# Shaping a minibinder against a sigma-70 factor

The target is an RNA polymerase sigma-70 factor from the Bacteroidota/Chlorobiota group, one of a family that directs bacterial RNA polymerase to promoters. The site is mostly helical, with a mix of hydrophobic and charged side chains.

Target sequence, possibly one domain of the protein: MRSYTDDQFRAWGRGLLNADAASYAELFDATYDALHRYAMFITHDSASASDILQDVFLKLWQVRHTIDPNRSLKALMYQMVRNYSLNHERQKKRHATEAIVADSSTVGFDNLNDERLDAERLEQKLREWIEEMPSRRREAFMLSRFEGLSHEEIAALMNLAPKTVNNHIVLALQHIRSKLDRYKTE

Starting binder, 66 residues: MKKLKLSASDEEFFKWLREWHEEKREKYEKNPDLSFTLYPVFRRALKKTGSVSELLQFFFNKFSIP

Backbone model:
Amino acid sequence: MRSYTDDQFRAWGRGLLNADAASYAELFDATYDALHRYAMFITHDSASASDILQDVFLKLWQVRHTIDPNRSLKALMYQMVRNYSLNHERQKKRHATEAIVADSSTVGFDNLNDERLDAERLEQKLREWIEEMPSRRREAFMLSRFEGLSHEEIAALMNLAPKTVNNHIVLALQHIRSKLDRYKTE
Amino acid sequence: MKKLKLSASDEEFFKWLREWHEEKREKYEKNPDLSFTLYPVFRRALKKTGSVSELLQFFFNKFSIP
């Protein structure tokens, strides 16, 4: 999975510490979509994810002078998104004690060629296989394989032992590989 | 993207941030699948390989256990 390097995050962190607006804008452009996906993973609501991202980036600017350039800026940002998203979910659950369960997923199909249809089918299967995982295993897997966090960073983020994170990821990889093997032979 | 001035006040920064976040909000409202697309590498790999068979092999290698 392609992601920006630790050196690039360190350069952005130094820029933020010096109130360099260009560094802030570059960081925003480079990381917004990934962080939005993570907030979306937790909240299941795109509008909430957008609001959370606005709060996170505002807070990051406000506390920019406290940034330690020798600490992972990427890990800090994921921690902020996780904290804001979980707080949002706690508030939503308190207000949703009488809420209606809404089914909001819809998949539309237009005219597609055979190769595009096959690719969309594989993508849908991959989503299903990932969703079959227990929640913590799924989160650790996504953070490791799609967002590029190290196992130590994931352990700190999720408040788990590093060995537990490794076990989650190994089991997730075994699950996905087994499904891919079966898909290939069918 | 709108650039933020180096000497911007907090008020100018908040205005810039609000405008920029509204652009992002509109993008996700028009394309909600962007939020649910967890596998940008999947889409990039498909464009690069050009076939589902090669895509499967790519993911077998990508998800290998060391």
């Amino acid at each position: 999975m392609r992601s920006y390097t630790d050196d690039q995050f360190r350069a952005w962190g130094r820029g933020l510490l010096n109130a360099d607006a260009a560094s802030y804008a570059e960081l925003f452009d480079a990381t917004y979509d990934a962080l939005h996906r993570y907030a979306m993973f937790i909240t299941h609501d795109s509008a909430s994810a957008s609001d959370i991202l606005q709060d996170v980036f505002l807070k990051l600017w406000q506390v920019r002078h406290t940034i330690d350039p020798n600490r992972s800026l990427k890990a800090l940002m994921y921690q902020m998104v996780r904290n804001y998203s979980l707080n949002h979910e706690r508030q939503k659950k308190r207000h949703a004690t009488e809420a209606i369960v809404a089914d909001s997923s819809t998949v539309g199909f237009d005219n597609l060629n055979d190769e595009r249809l096959d690719a969309e089918r594989l993508e849908q299967k991959l989503r299903e296989w990932i969703e079959e995982m227990p929640s913590r295993r799924r989160e650790a897997f996504m953070l490791s394989r799609f967002e590029g966090l190290s196992h130590e960073e994931i352990a700190a983020l999720m408040n788990l032992a590093p060995k537990t994170v490794n076990n989650h990821i190994v089991l997730a990889l075994q699950h996905i590989r087994s499904k891919l093997d079966r898909y290939k032979t069918e | 993207m709108k650039k933020l001035k180096l000497s911007a006040s907090d008020e100018e920064f908040f205005k810039w941030l609000r405008e920029w976040h509204e652009e992002k909000r509109e993008k996700y409202e028009k394309n909600p699948d962007l939020s649910f697309t967890l596998y940008p590498v999947f889409r990039r790999a498909l464009k690069k390989t050009g076939s589902v068979s090669e895509l499967l092999q790519f993911f077998f290698n990508k998800f290998s256990i060391p």

All structures and binding changes here are computed, not measured. Each variant adds mutations to the running best and is compared with it. At first that is the starting binder, which the model cannot place reliably on the target.

## Variant 1: L46I + F63Y

The L46I + F63Y variant shows poorer predicted binding. The first mutation rearranges a hydrophobic side chain in binder helix 2, and the second adds a hydroxyl to a ring in helix 3. With no reliable pose before or after, contacts cannot explain the drop.

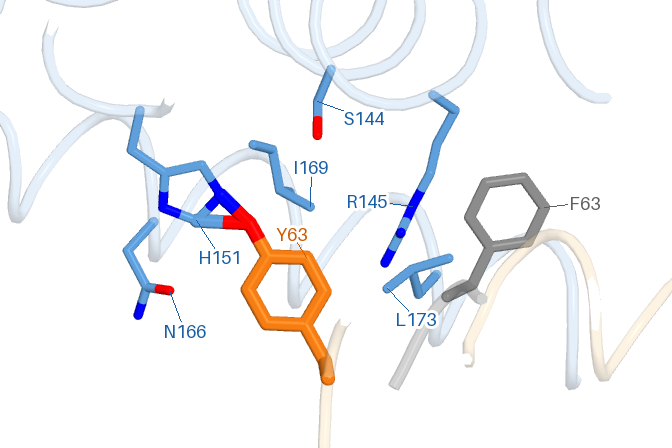
F63Y near target R145, I169 and L173, with the old binder overlaid on the new pose, the old side chain gray, the new one orange and target residues blue. Dashes in these pictures mark polar contacts in a single prediction; only those that persist from model to model count as bonds in the text.

## Variant 2: L55H + L56A

The model says L55H + L56A weakens the interface with the target. Binder helix 3 trades neighboring leucines for a polar ring and a methyl group. Losing hydrophobic surface may be the cost, but the pose remains too uncertain to tell.

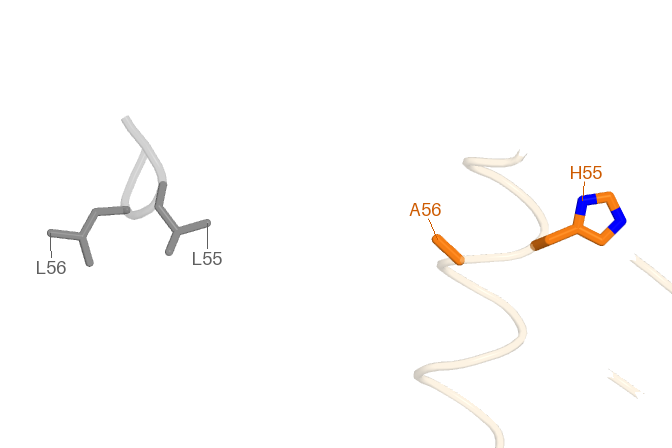
L55H + L56A, with the old binder overlaid on the new pose and no target residue close enough to draw.

## Variant 3: F13M + S64A

Once F13M + S64A is introduced, the predicted interaction strengthens, and the binder settles into a credible pose. In binder helix 1, M13 nestles against target A21, Y24 and W61. Binder A64, in the tail, only grazes target L173 and R177.

Flexible methionine may fit among those aromatic rings more easily than phenylalanine, though the two mutations cannot be judged separately. Both carry forward as the running best.

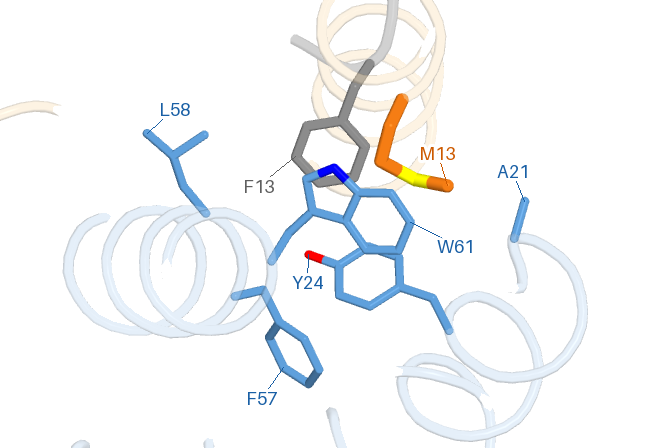
F13M beside target A21, Y24, F57, L58 and W61.

## Variant 4: K24F + F36N

The K24F + F36N variant's predicted binding underperforms the running best. Beforehand, binder K24 in helix 1 lies along target F28 and Y32 and forms a salt bridge with target D33, while binder loop residue F36 rests on target R127.

Afterward the pose is unreliable. Phenylalanine cannot replace lysine's charge, a plausible cause, but either mutation could be responsible.

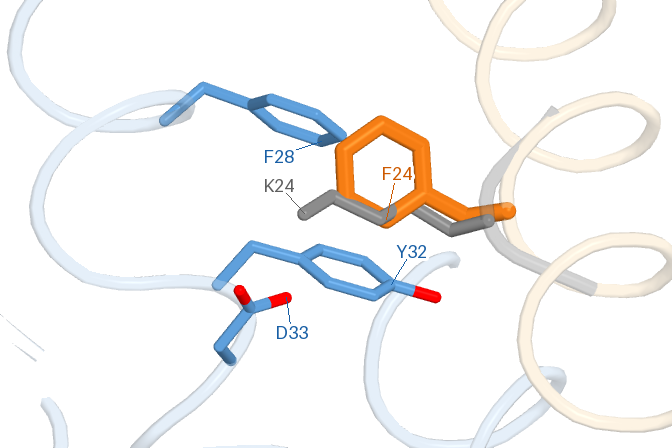
K24F beside target F28, Y32 and D33.

## Variant 5: R25H + S51D

For R25H + S51D, the predicted binding outlook is strongly negative. In the running best, binder R25 in helix 1 forms a salt bridge with target D51, and binder loop residue S51 skims target E115.

The variant has no dependable pose. Histidine is shorter than arginine and mostly neutral, and the new aspartate could repel target E115, so both mutations may suit these acidic surroundings poorly.

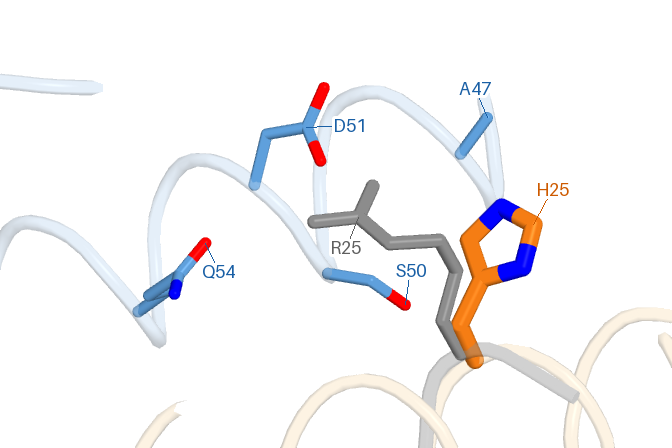
R25H near target S50, D51 and Q54.

## Variant 6: K24Y + F60S

The K24Y + F60S variant shows poorer computed binding. Binder Y24 keeps the lysine's packing with target F28 and Y32 but loses its salt bridge to target D33.

In binder helix 3, F60 spreads across target R177, L180, D181 and K184, whereas serine retains only the backbone hydrogen bond to R177. Either the missing charge or the missing ring could explain the decline.

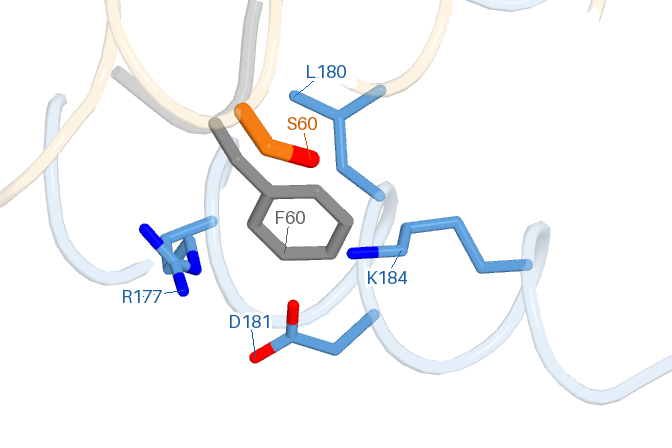
F60S beside target R177, L180, D181 and K184.

## Variant 7: K27N + Y28H

The model says K27N + Y28H leaves the interface about as strong as before. In binder helix 1, N27 gives up the lysine's salt bridge to target D33. Binder H28 preserves the tyrosine's packing with target Y32 and H36 and its hydrogen bond to D33, and adds one to H36.

The gain may offset the loss, or the bridge may matter little. Neither mutation is kept.

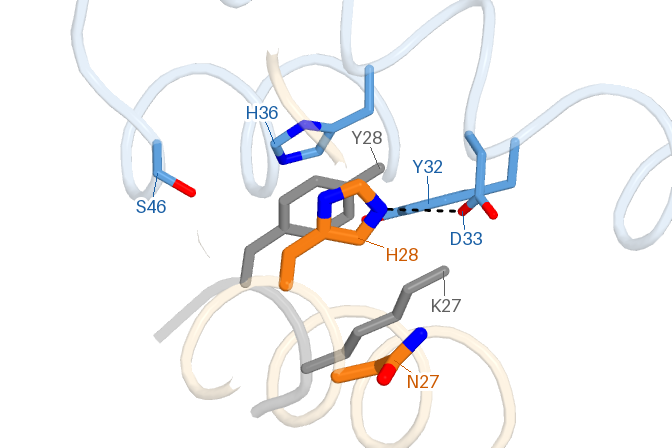
K27N + Y28H near target Y32, D33 and H36.

## Variant 8: V52F + K62F

Once V52F + K62F is introduced, the predicted interaction strengthens greatly. Both sit in binder helix 3. Like the valine, F52 touches target D118 and A119 and makes a backbone hydrogen bond to E115, but its ring also reaches target L122 and Y183.

Binder K62 contacts target F146 and hydrogen bonds to the backbone of R145. F62 packs against both, with its own backbone now bonding to R145. The rings probably bury more hydrophobic surface, though their individual shares are unknown. Both join the running best.

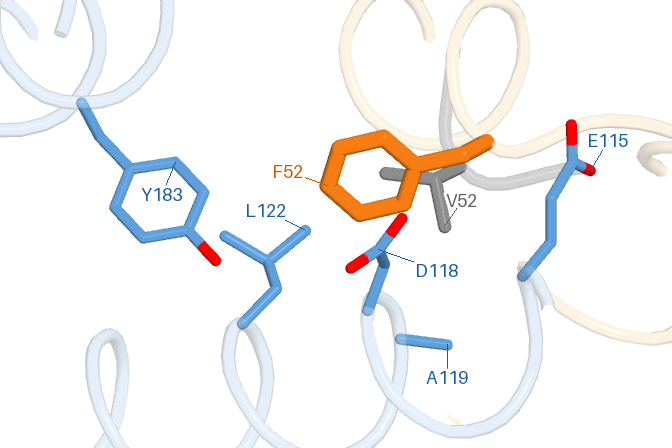
V52F among target E115, D118, A119, L122 and Y183.

## Variant 9: L55T + F59L

The L55T + F59L variant's modelled binding falls far short of the running best. In binder helix 3, L55 covers target A119 and L122, while the smaller, polar threonine makes no lasting contact. Binder F59 meets target L126, but leucine there meets L122 instead.

Shrinking both side chains probably leaves this hydrophobic strip underfilled. Farther away, binder H21 also loses its hydrogen bond to target D51.

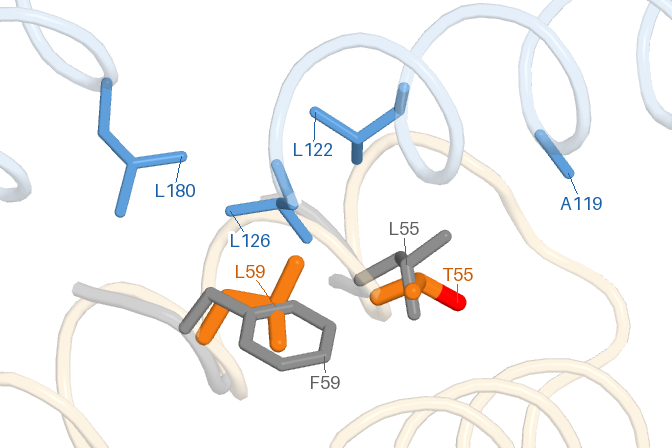
L55T + F59L beside target A119, L122, L126 and L180.

## Variant 10: Y28M + F60L

The predicted binding outlook for Y28M + F60L is negative. Binder M28 lies against target Y32, D33 and H36 but lacks the tyrosine's hydrogen bond to D33.

Binder L60 keeps the backbone bond to target R177 and the contact with L180, yet no longer reaches D181 or K184. Hydrophobicity alone may be insufficient at one or both positions.

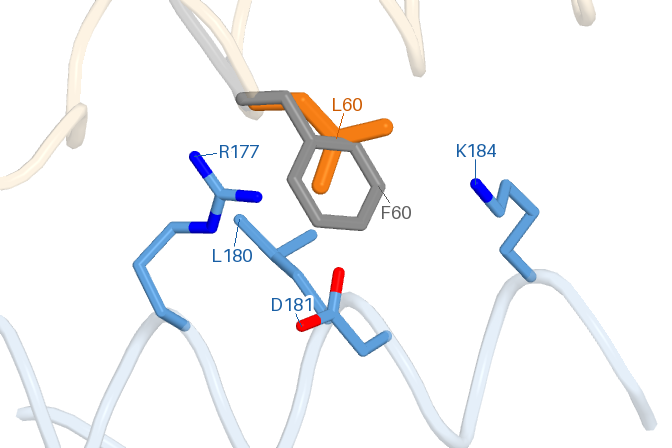
F60L beside target R177, L180, D181 and K184.

## Variant 11: M13L + F42V

The M13L + F42V variant shows much poorer predicted binding. Binder L13 touches target Y24 and W61 just as methionine does. In binder helix 2, however, F42 spans target A119, L122, E123 and L126, and valine reaches only E123.

Binder R43 also loses its salt bridge to target E123. The contacts point toward the missing ring, although F42V is not tested alone.

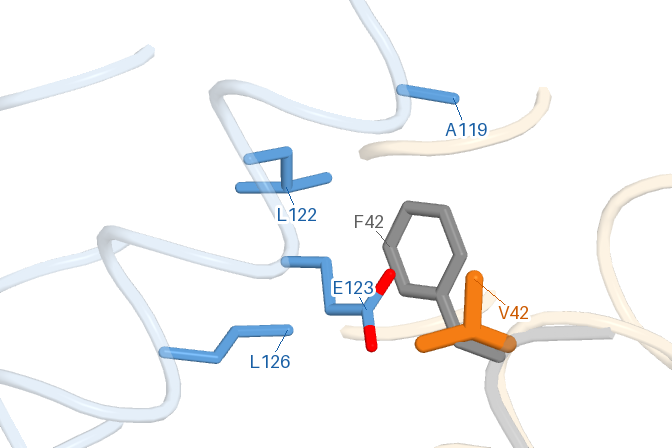
F42V facing target A119, L122, E123 and L126.

## Variant 12: D33N + S35P

The model says D33N + S35P weakens the interface. In the loop after helix 1, binder D33 forms a salt bridge with target R127. Neutral asparagine merely brushes R127, S105, V107 and G108.

Binder P35 extends the serine's contact with target M40 to H36 and S46. That extra packing may not repay the lost charge pair, and proline could also constrain the loop.

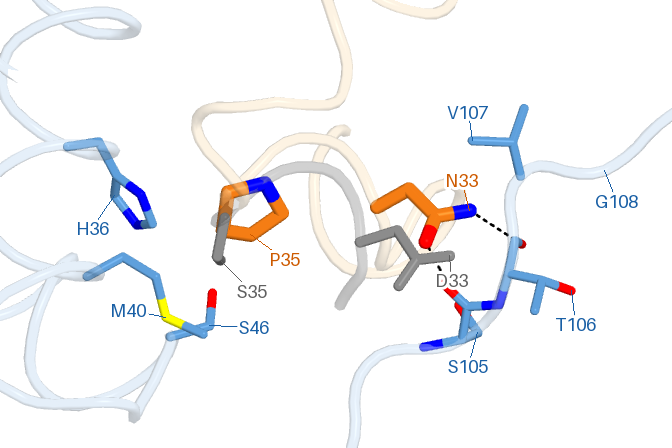
D33N + S35P near target H36, M40, S46, S105, V107 and G108.

## Variant 13: F52K + F60E

Once F52K + F60E is introduced, the computed interaction weakens. Binder K52 touches only target D118, losing the ring's contacts with A119, L122 and Y183 and the backbone bond to E115.

Binder E60 gains a salt bridge to target K184 but sits close to the like-charged D181. Even beside charged target residues, broad nonpolar coverage appears more useful than this pair of charges.

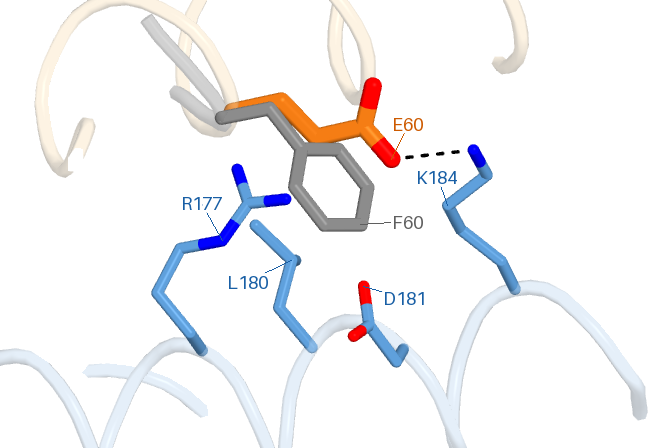
F60E beside target R177, L180, D181 and K184.

## Variant 14: F36N + T37S

The F36N + T37S variant's predicted binding outperforms the running best. In the binder loop before helix 2, N36 rests on target R127 as the phenylalanine did. Binder S37 keeps the threonine's contacts with target M142 and F146 and adds a hydrogen bond to E147.

Dropping a methyl group may let the hydroxyl approach that carboxylate. F36N also appears in variant 4, so its effect may depend on context, or K24F may have driven that loss. Both loop mutations carry forward.

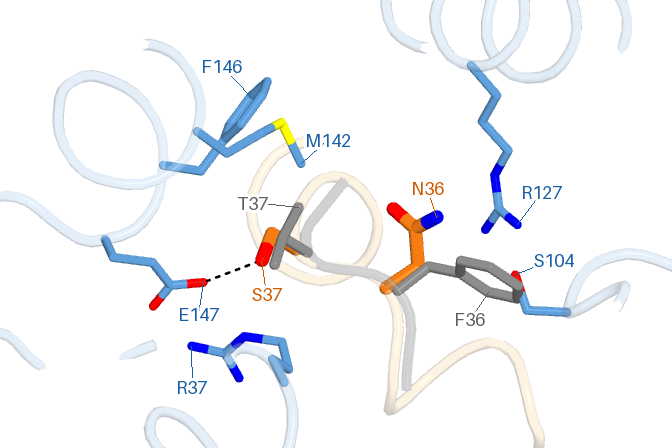
F36N + T37S near target R127, M142, F146 and E147.

## Variant 15: F14A + S35T

For F14A + S35T, the predicted binding outlook is neutral. In binder helix 1, F14 leans on target L58, which alanine scarcely reaches. Binder T35 keeps the serine's contact with target M40 and adds H36.

The ring may be dispensable, or the threonine may compensate. The running best stays unchanged.

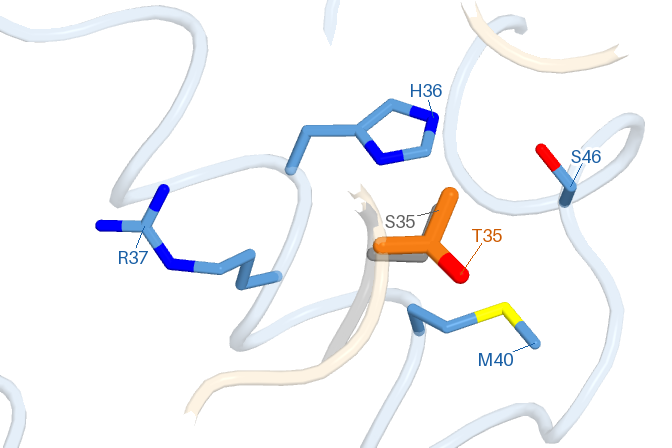
S35T near target H36, R37, M40 and S46.

## Variant 16: N36W + L55I

The N36W + L55I variant shows far poorer modelled binding. Binder W36 keeps the contact with target R127 and adds E123, but binder I55 only skims target A119 and L122, where leucine packs.

Binder S37 also loses its bond to target E147, and binder F42 pulls away from target L122 and L126. Tryptophan's bulk, isoleucine's branching near the backbone, or both may disturb the fit.

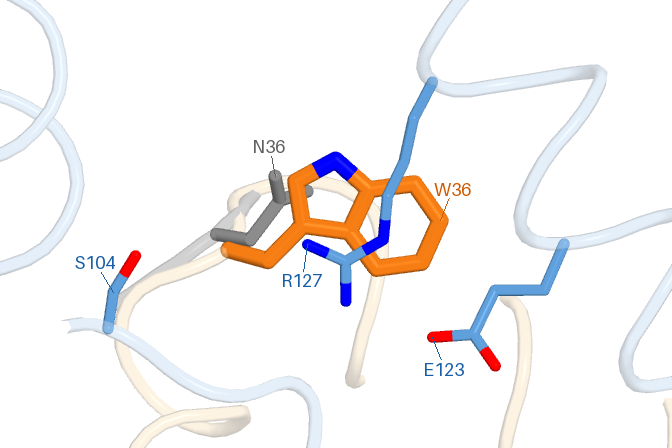
N36W near target S104, E123 and R127.

## What this target wants

The best design overall is variant 14, which combines F13M + S64A + V52F + K62F + F36N + T37S. Its predicted binding is far better than the start's, and its modelled interface is confident.

Final sequence: MKKLKLSASDEEMFKWLREWHEEKREKYEKNPDLSNSLYPVFRRALKKTGSFSELLQFFFNFFAIP

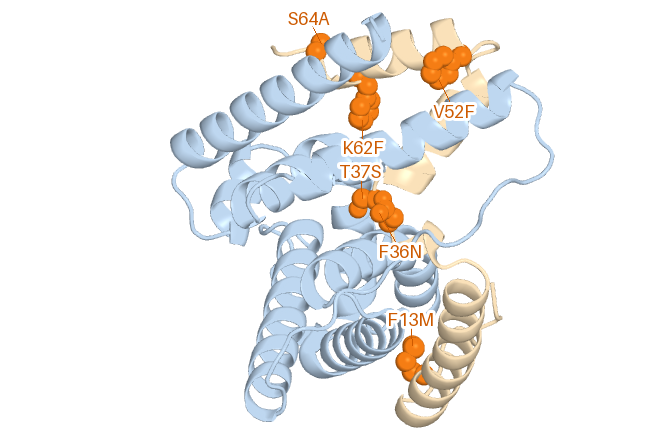
The final complex, with the target pale blue, the binder pale orange and side chains that differ from the start as orange spheres.

Since mutations come in pairs, preferences at single positions are inferences. The predictions favor large hydrophobic side chains on binder helices 2 and 3. Binder F42, F52, L55 and F59 cover the target strip of A119, L122 and L126. Binder F60 lies across target L180 and K184, F62 meets target F146, and F63 reaches target F141, L173 and I176.

On binder helix 1, they favor methionine at 13 against target Y24 and W61, alongside W16 and L17 against target Y24 and F28. Polar partners complete the interface: binder K24 with target D33, binder Y28 with the same aspartate, binder D33 with target R127, and binder S37 with target E147.

The predictions discourage shrinking the rings at binder positions 42, 59 and 60, putting charges at 52 and 60, replacing L55, or removing the charges at 24, 25 and 33. Position 36 fares best with a modest polar side chain, while 14 and 27 appear more forgiving.